Reading the interface of a minibinder for a bacterial dUTP diphosphatase

The starting design is a 65-residue helical minibinder that rests its first two helices against strands and loops of its target, a bacterial dUTP diphosphatase. Every structure and binding effect described here is inferred by computation, not measured.

Target: MMFGKKFVITVCNEENYSLYENHTTYHQGDSGLDLYIVSDEFIPPHQTTFVKLGIKCQSQSFQWCVWKWFKRGFTKYNSYFLFPRSSISKTPLLLKNSIGLIDSGYTGEIIAALYNSSSDPFFLQRGERYVQLVNADLSPVSFELAKHLRTTERGSGGFGSTGGTGGSGSKDLENLNSLEDLN

Starting design: MEHESHNVPNSPEVKEFFREVFDEIREAGKEELYALFQELVRENGGLESPEARKKALRIIRKKAQ

Folding the sequences together gives this model.
């Protein structure tokens, strides 16, 4: 049985692609994949802002199911975490939920709940990094930048209908149903 | 003219503007307006837009009186 986990990332706007295309702070073997601020913003004093990070993400691994006389491969979708980076301790920012739990079926935009503990506005600048993605087992990260996330199955056993979502994610899986709503 | 298209820092002038506005709101005892001000700026063109800043400030000052 062979495992490999990777974060498959798509950008919500084409202008954000270059931030990830040249992700220079990633080192092979790292336990976290830094995410970027994608637009200049500010966080008011003593308030939490839900900051959209301009990407969608799936944690995928390929698994072999081995039986006596055959084997079959399939893609598994994994839960993962949104962690603060260590550099956040040098700022008045806190990740309000401490750690974001992102369910394996979540395909919405990744959102960071950032609290400003100071009495001054805190400015977020495009290209800054305050949070990172981490595998649930802390295994080394890898990522792939893709045009589209793969659609999870729905109505036939899809996991968008099964789990509670913690942290910074929501269950908003099916664009195909949205198209049928246009009818 | 500009060559910092991918990682443009917030300008010091913009940061000072916001600091002054937040100080004004705080001195008036109207801190509940911080989130409204943030949203007005977002809706009207964002942090670096002079038009967004002016419109948001005008609305906030009316509500702070």
């Amino acid at each position: 049985m062979m495992f490999g986990k990777k974060f498959v990332i798509t950008v919500c706007n084409e202008e954000n692609y270059s931030l990830y295309e040249n992700h220079t702070t990633y080192h092979q073997g790292d336990s976290g994949l830094d995410l970027y601020i994608v637009s200049d913003e500010f966080i008011p004093p003593h308030q939490t802002t839900f900051v959209k990070l301009g990407i969608k993400c799936q944690s995928q691994s390929f698994q072999w199911c081995v039986w006596k006389w055959f084997k079959r491969g399939f893609t598994k979708y994994n839960s993962y975490f949104l962690f603060p980076r260590s550099s956040i301790s040098k700022t008045p920012l806190l990740l309000k939920n401490s750690i974001g739990l992102i369910d394996s079926g979540y395909t919405g935009e990744i959102i960071a709940a950032l609290y400003n503990s100071s009495s001054d506005p805190f400015f977020l600048q495009r290209g800054e990094r305050y949070v990172q993605l981490v595998n649930a087992d802390l295994s080394p990260v890898s990522f792939e930048l893709a045009k589209h996330l793969r659609t999870t199955e729905r109505g036939s056993g899809g996991f968008g209908s099964t789990g509670g979502t913690g942290g910074s994610g929501s269950k908003d899986l099916e664009n195909l149903n949205s198209l049928e709503d246009l009818n | 003219m500009e060559h910092e298209s991918h990682n443009v820092p917030n300008s010091p002038e913009v940061k000072e503007f916001f600091r002054e506005v937040f100080d004004e709101i705080r001195e008036a005892g109207k801190e509940e307006l911080y989130a409204l001000f943030q949203e007005l700026v977002r809706e009207n063109g964002g942090l670096e837009s002079p038009e967004a800043r002016k419109k948001a400030l005008r609305i906030i000052r009316k509500k702070a009186q």

Residues belong to the binder unless marked as the target's. From helix 1, K15, F18 and F22 cover a nonpolar patch formed by target F42, P44, P45, P121 and F123. Helix 2 adds Y34, F37 and V41, while its Q38 hydrogen-bonds to the target's F42 backbone and T49, and R42 forms a salt bridge with target E41. In the loops, N10, L47 and E48 lie near target D40. This design is the current lead until a mutant outranks it.

Q: Is P9E/K15Q, written here as P9→E/K15→Q, neutral for predicted binding?

A: No, it is beneficial, and becomes the current lead. Loop residue 9 trades a glancing contact with target D40 and Q125 for one with target R126, whose charge suits glutamate. In helix 1, Q15 rests on target F123 as lysine did. The binder shifts, pairing R26 with target D120 and bringing Y34 onto target P121, while F22 and V41 lose some packing. Neither edit can be credited alone.

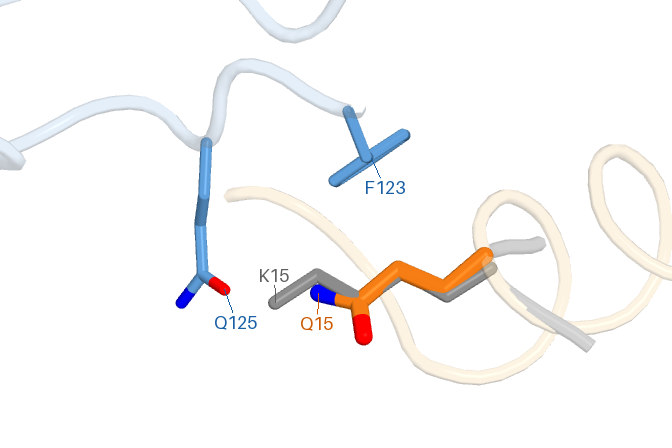
K15→Q near target F123 and Q125, with the old binder overlaid on the new pose, the old side chain gray, the new one orange and target residues blue. In every panel, a dashed line is a polar contact in that particular model; some don't hold up in repeat predictions, and the text doesn't count them.

Q: Where does S5→R/Q38→M stand relative to the current lead?

A: Far behind in predicted binding, with no reliable pose. Loop residue S5 has no lasting target contact, whereas Q38 bonds to the target's F42 backbone and T49. Methionine lacks the amide for those bonds, making it the likelier cause.

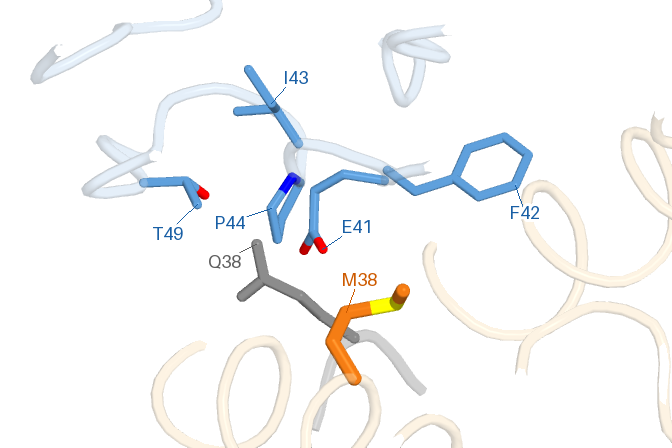
Q38→M beside target F42, P44 and T49.

Q: How does R19→F/G46→Y stack up against the current lead?

A: It is predicted to be ahead, and both edits carry forward. Neither original residue holds a steady contact. F19 in helix 1 now lies against target F123, a plausible gain from aromatic packing, and V14 and F18 reach target D40. Loop residue Y46 finds no steady partner, though an indirect contribution remains possible.

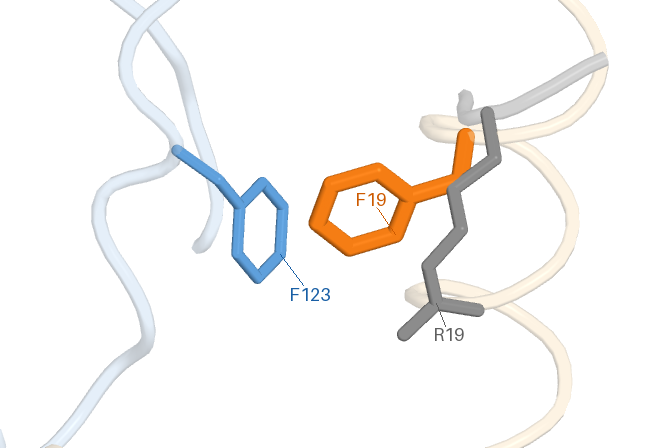
R19→F beside target F123.

Q: Does Y34→I/A35→M leave predicted binding unchanged?

A: No, it is strongly detrimental. In helix 2, isoleucine keeps tyrosine's contacts with target F42, P44 and P45 but misses target P121. Methionine presses against target P44 and Q47, which alanine only grazes. The binder shifts and Q15 leaves target F123. Lost reach at 34 or added bulk at 35 could be responsible.

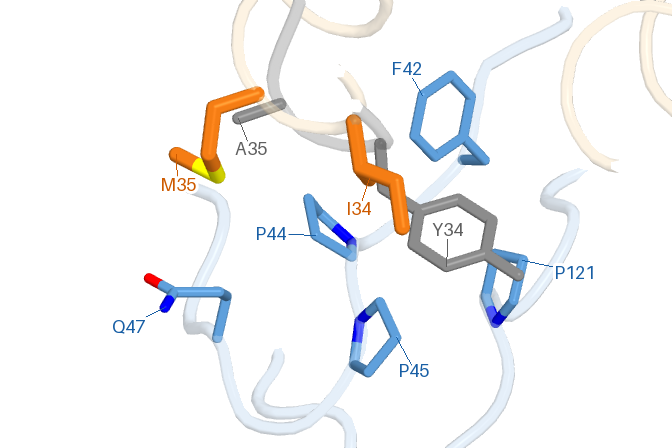
Y34→I/A35→M among target F42, P44, P45, Q47 and P121.

Q: Where does M1→Y/R42→I fall relative to the current lead?

A: Far behind in the prediction, which cannot place it with confidence. M1, in the opening loop, has no steady partner. R42 in helix 2 pairs with target E41 and hydrogen-bonds to the backbone of target F50. Isoleucine can do neither, which probably matters more than the terminal edit.

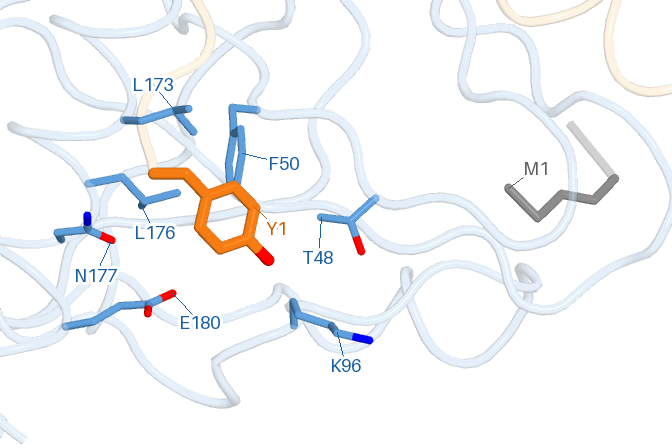
M1→Y overlaid on the earlier pose, with target residues including T48, F50 and K96.

Q: How does Y34→W/Q38→F compare with the current lead?

A: It is computed to be far behind, and no dependable pose emerges. Both helix 2 residues normally fit against target F42 and P44. Larger rings may crowd that surface, and phenylalanine cannot supply the hydrogen bonds of Q38.

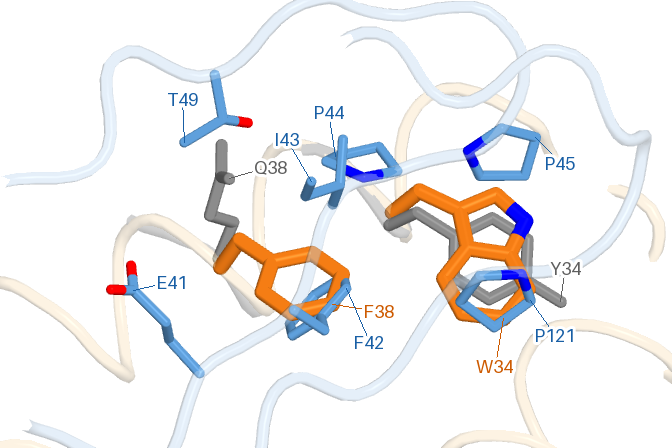
Y34→W/Q38→F overlaid on the earlier pose, near target F42, P44, P45 and T49.

Q: Is H3→E/A64→L neutral as far as modelled binding goes?

A: No, it is very harmful. Neither position 3 in the opening loop nor position 64 in helix 3 steadily touches the target, before or after. The binder moves, bringing Y46 onto target S39 and taking V14 off target D40, but these contacts do not explain so large a loss.

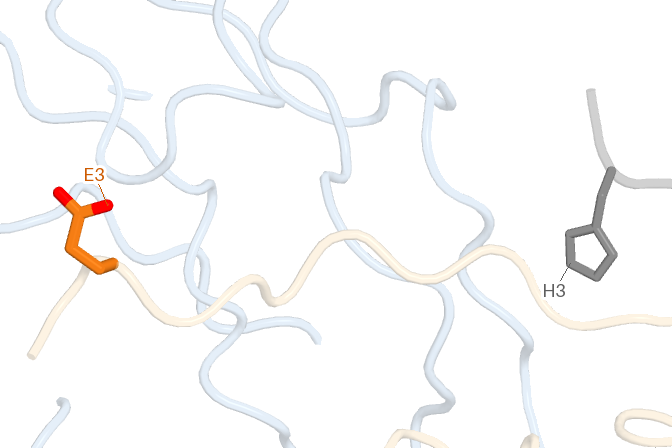
H3→E, with the old binder overlaid on the new pose and no target residue close enough to draw.

Q: Where does Q38→N stand against the current lead?

A: Far behind in predicted binding, without a trustworthy pose. Asparagine keeps the amide but is one methylene shorter. This lone edit suggests that position 38 needs glutamine's reach as well as its polarity to bridge the target's F42 backbone and T49. That reading also fits the methionine and phenylalanine mutants.

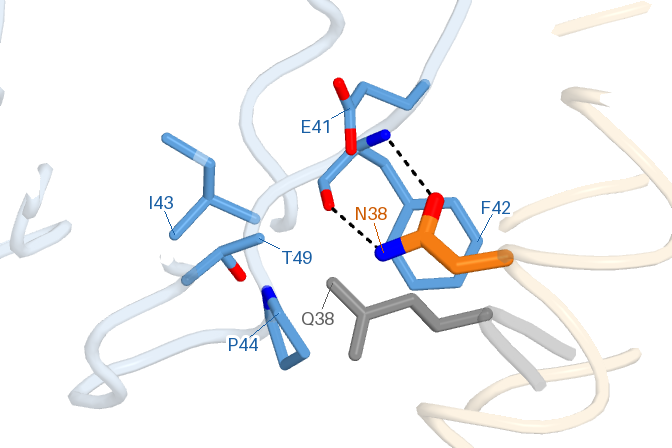
Q38→N beside target F42, P44 and T49.

Q: How does Q15→N/E31→A measure up to the current lead?

A: It is predicted to trail by a wide margin, and its placement is uncertain. In the current lead, Q15 in helix 1 rests on target F123, and E31 in helix 2 on target P45. Shortening both may remove useful packing, but their effects cannot be separated.

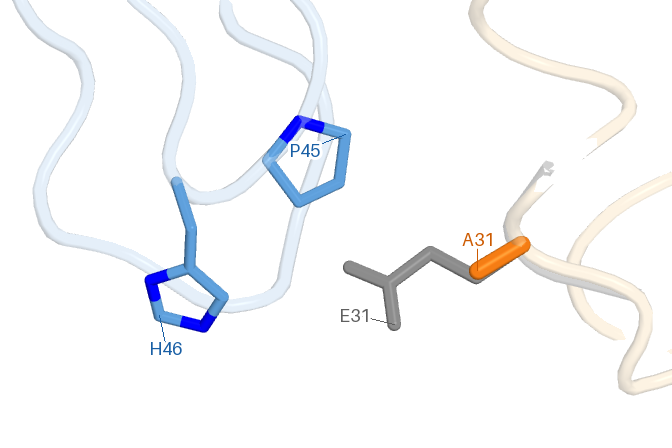
E31→A overlaid on the earlier pose, near target P45 and H46.

Q: Is V14→W/F18→T a neutral change for predicted binding?

A: No, it is detrimental. In helix 1, valine touches only target D40, while tryptophan hydrogen-bonds to it and also covers target E41, F123 and Q125. Threonine keeps phenylalanine's contacts with target F42 and F123 but loses target D40 and E41. The binder shifts, adding packing for F19 and F22 while Y34 leaves target P121. New contacts need not make a better design.

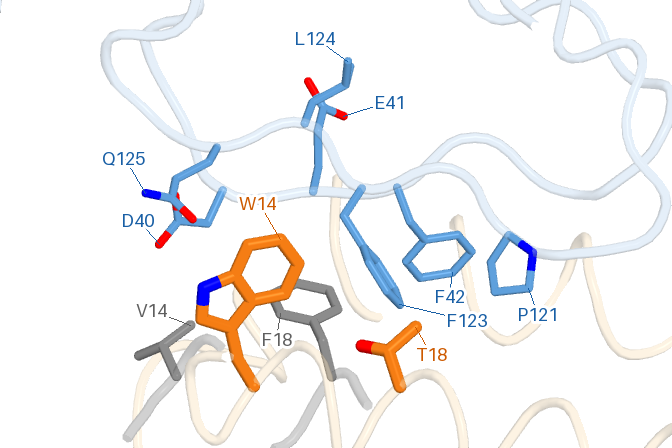
V14→W/F18→T among target D40, E41, F42, F123 and Q125.

Q: Where does F18→T alone stand relative to the current lead?

A: About level in predicted binding. Position 18 gives up target D40 and E41, keeps target F42 and F123, and gains target P121. In the shifted pose, N10 hydrogen-bonds to target D40 and the backbone of target E41, perhaps compensating. This points to V14→W as the cost in the previous mutant, at least alongside T18.

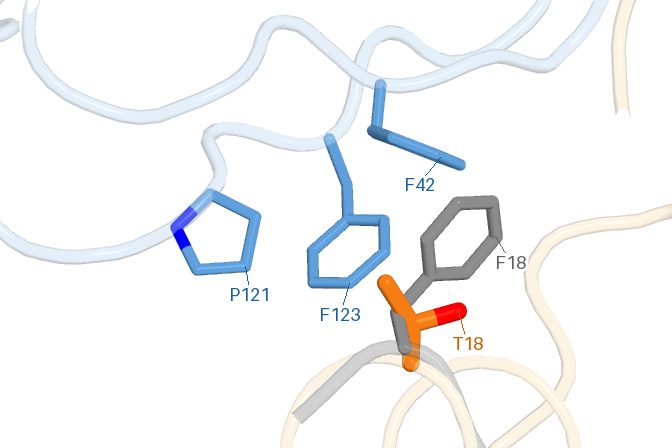
F18→T near target F42, P121 and F123, with the old binder overlaid on the new pose.

Q: How does F18→Y stack up against the current lead?

A: It comes out ahead in the prediction and becomes the current lead. Tyrosine preserves the ring's packing against target D40, E41, F42 and F123, and adds a hydrogen bond to the backbone of target D40. The pose adjusts, and Y46 settles against target S39 and E41. The benefit plausibly comes from a hydroxyl held farther out than threonine can place one.

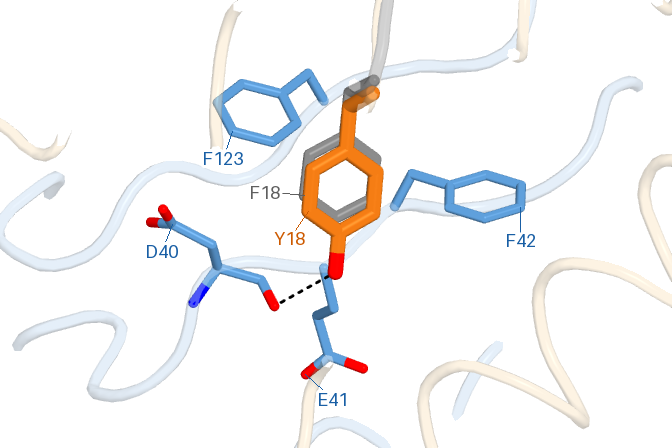
F18→Y among target D40, E41, F42 and F123.

Q: Does Q15→K/Y46→R leave computed binding as it is?

A: No, it weakens it. Lysine leaves target F123 for a salt bridge with target D40, and arginine exchanges packing on target S39 and E41 for a hydrogen bond to the target's D40 backbone. As the binder shifts, Y18 loses its own bond to that backbone and its contacts with target E41 and F42. The new polar contacts may displace a better arrangement.

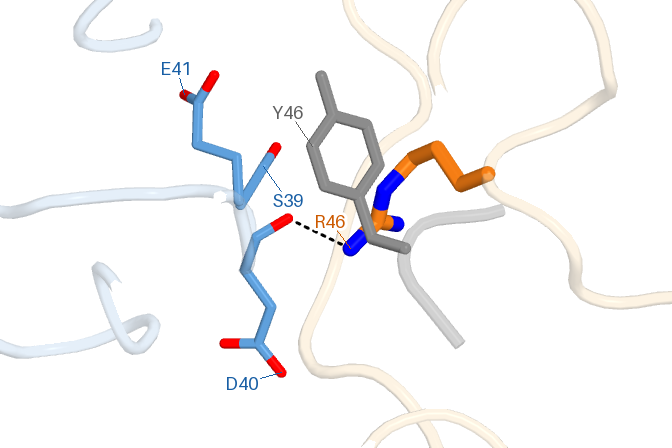
Y46→R beside target S39, D40 and E41.

Q: Where does M1→T/V8→G land relative to the current lead?

A: Roughly level in predicted binding, so it is not kept. Both edits lie in the opening loop. Position 1 has no steady contact either way, and glycine gives up only valine's faint touch on target R126.

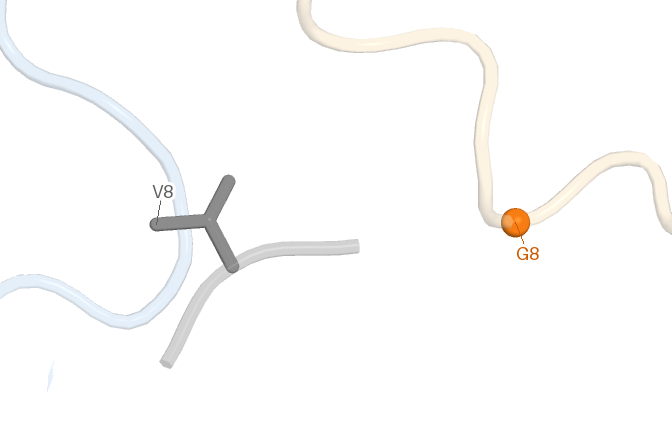
V8→G, with the old binder overlaid on the new pose and no target residue near enough to show.

Q: How does E4→F compare with the current lead?

A: It is expected to bind about equally, and the current lead stays. Neither side chain engages the target from this loop position, so the new ring seems to have nothing to work with.

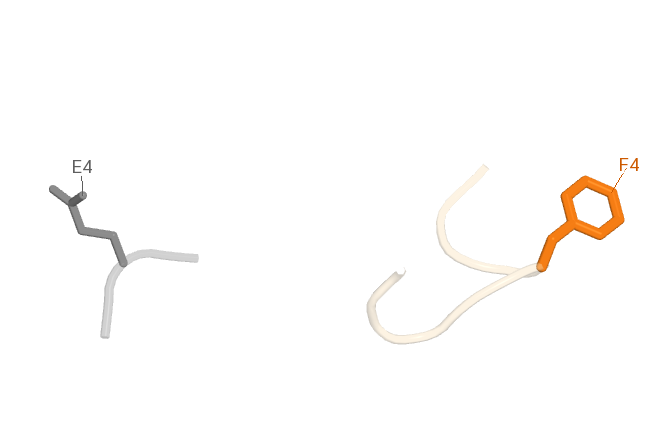
E4→F, with the old binder overlaid on the new pose and no target residue within drawing range.

Q: Is E9→L/F19→E neutral for predicted binding?

A: No, it is detrimental. In the current lead, E9 forms a salt bridge with target R126. Leucine instead lies against target D40, F123 and Q125, bonding to the aspartate through its own backbone. Glutamate at 19 loses the ring's contact with target F123. The pose shifts and the opening loop gains contacts, but Q15 leaves target F123 and Y18 loses its hydrogen bond. Either edit could contribute.

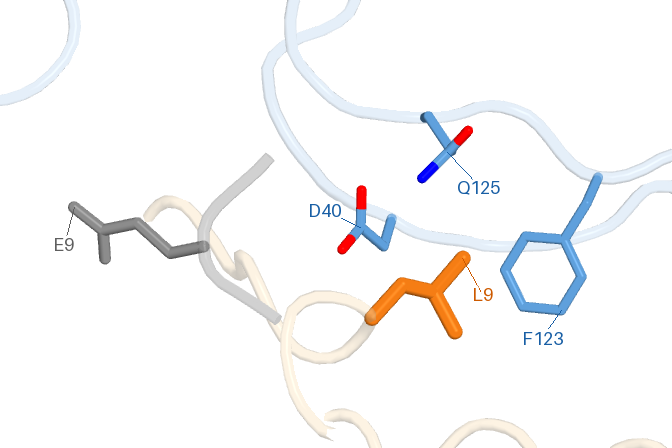
E9→L near target D40, F123 and Q125, with the old binder overlaid on the new pose.

Q: Where does E2→T stand against the current lead?

A: About level in modelled binding, and it is not carried forward. This loop position makes no lasting target contact with or without its charge.

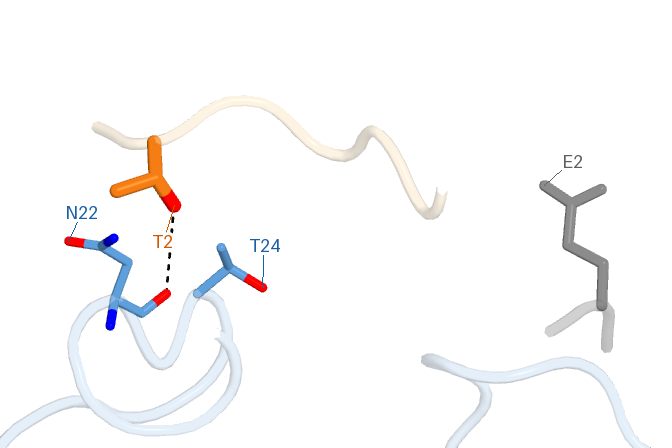
E2→T near target N22 and T24, with the old binder overlaid on the new pose.

Q: How does F22→T/F37→W fare against the current lead?

A: It is predicted to be far behind. In helix 1, threonine keeps target P121 but trades target F42 for target P45. In helix 2, tryptophan stays on target F42 with a bigger ring. The binder shifts, and although F19 and R26 gain contacts, Y18 loses its hydrogen bond and Y34 leaves target P121. Reshaping both residues around target F42 probably spoils the fit.

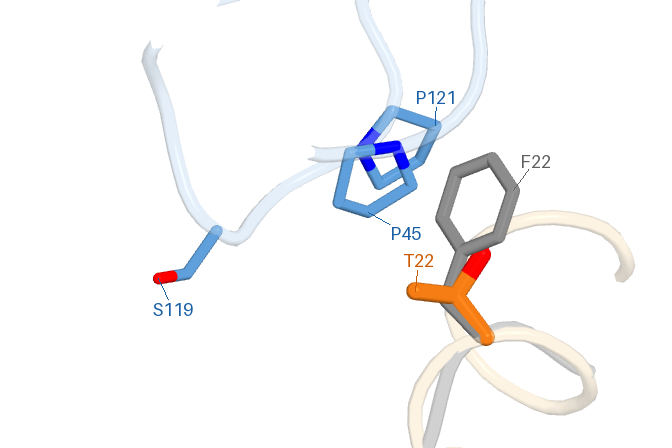
F22→T near target P45, S119 and P121, with the old binder overlaid on the new pose.

The best design overall carries P9→E/K15→Q/F18→Y/R19→F/G46→Y. It ranks far above the start in predicted binding, and its interface is modelled with confidence.

Final design: MEHESHNVENSPEVQEFYFEVFDEIREAGKEELYALFQELVRENGYLESPEARKKALRIIRKKAQ

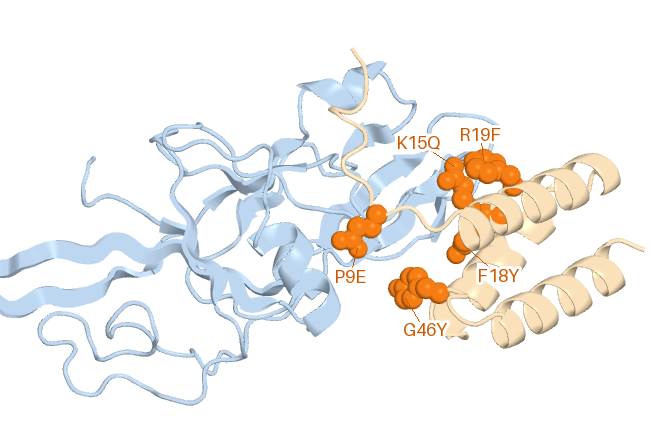
The final complex, with the target pale blue, the binder pale orange and side chains that differ from the start as orange spheres.

Against this target, the predictions favor an aromatic face: F22, Y34 and F37 around target F42 and the nearby prolines, with Y18 and F19 joining Q15 on target F123. They also favor polar groups with enough reach. The clearest cases, each supported by a single edit, are glutamine at 38, bridging the target's F42 backbone and T49, and tyrosine at 18, bonding to the target's D40 backbone. Paired edits give more tentative support to the other positions, including arginine at 42 for target E41, glutamate at 9 for target R126, and tyrosine at 46 against target S39 and E41.

The predictions argue against shortening Q38 or removing its amide, resizing the side chains at 22, 34 and 37, placing tryptophan at 14, and gaining contacts at the expense of the Y18 hydrogen bond. Edits near the chain ends bring no predicted gain, and can be costly even without touching the target.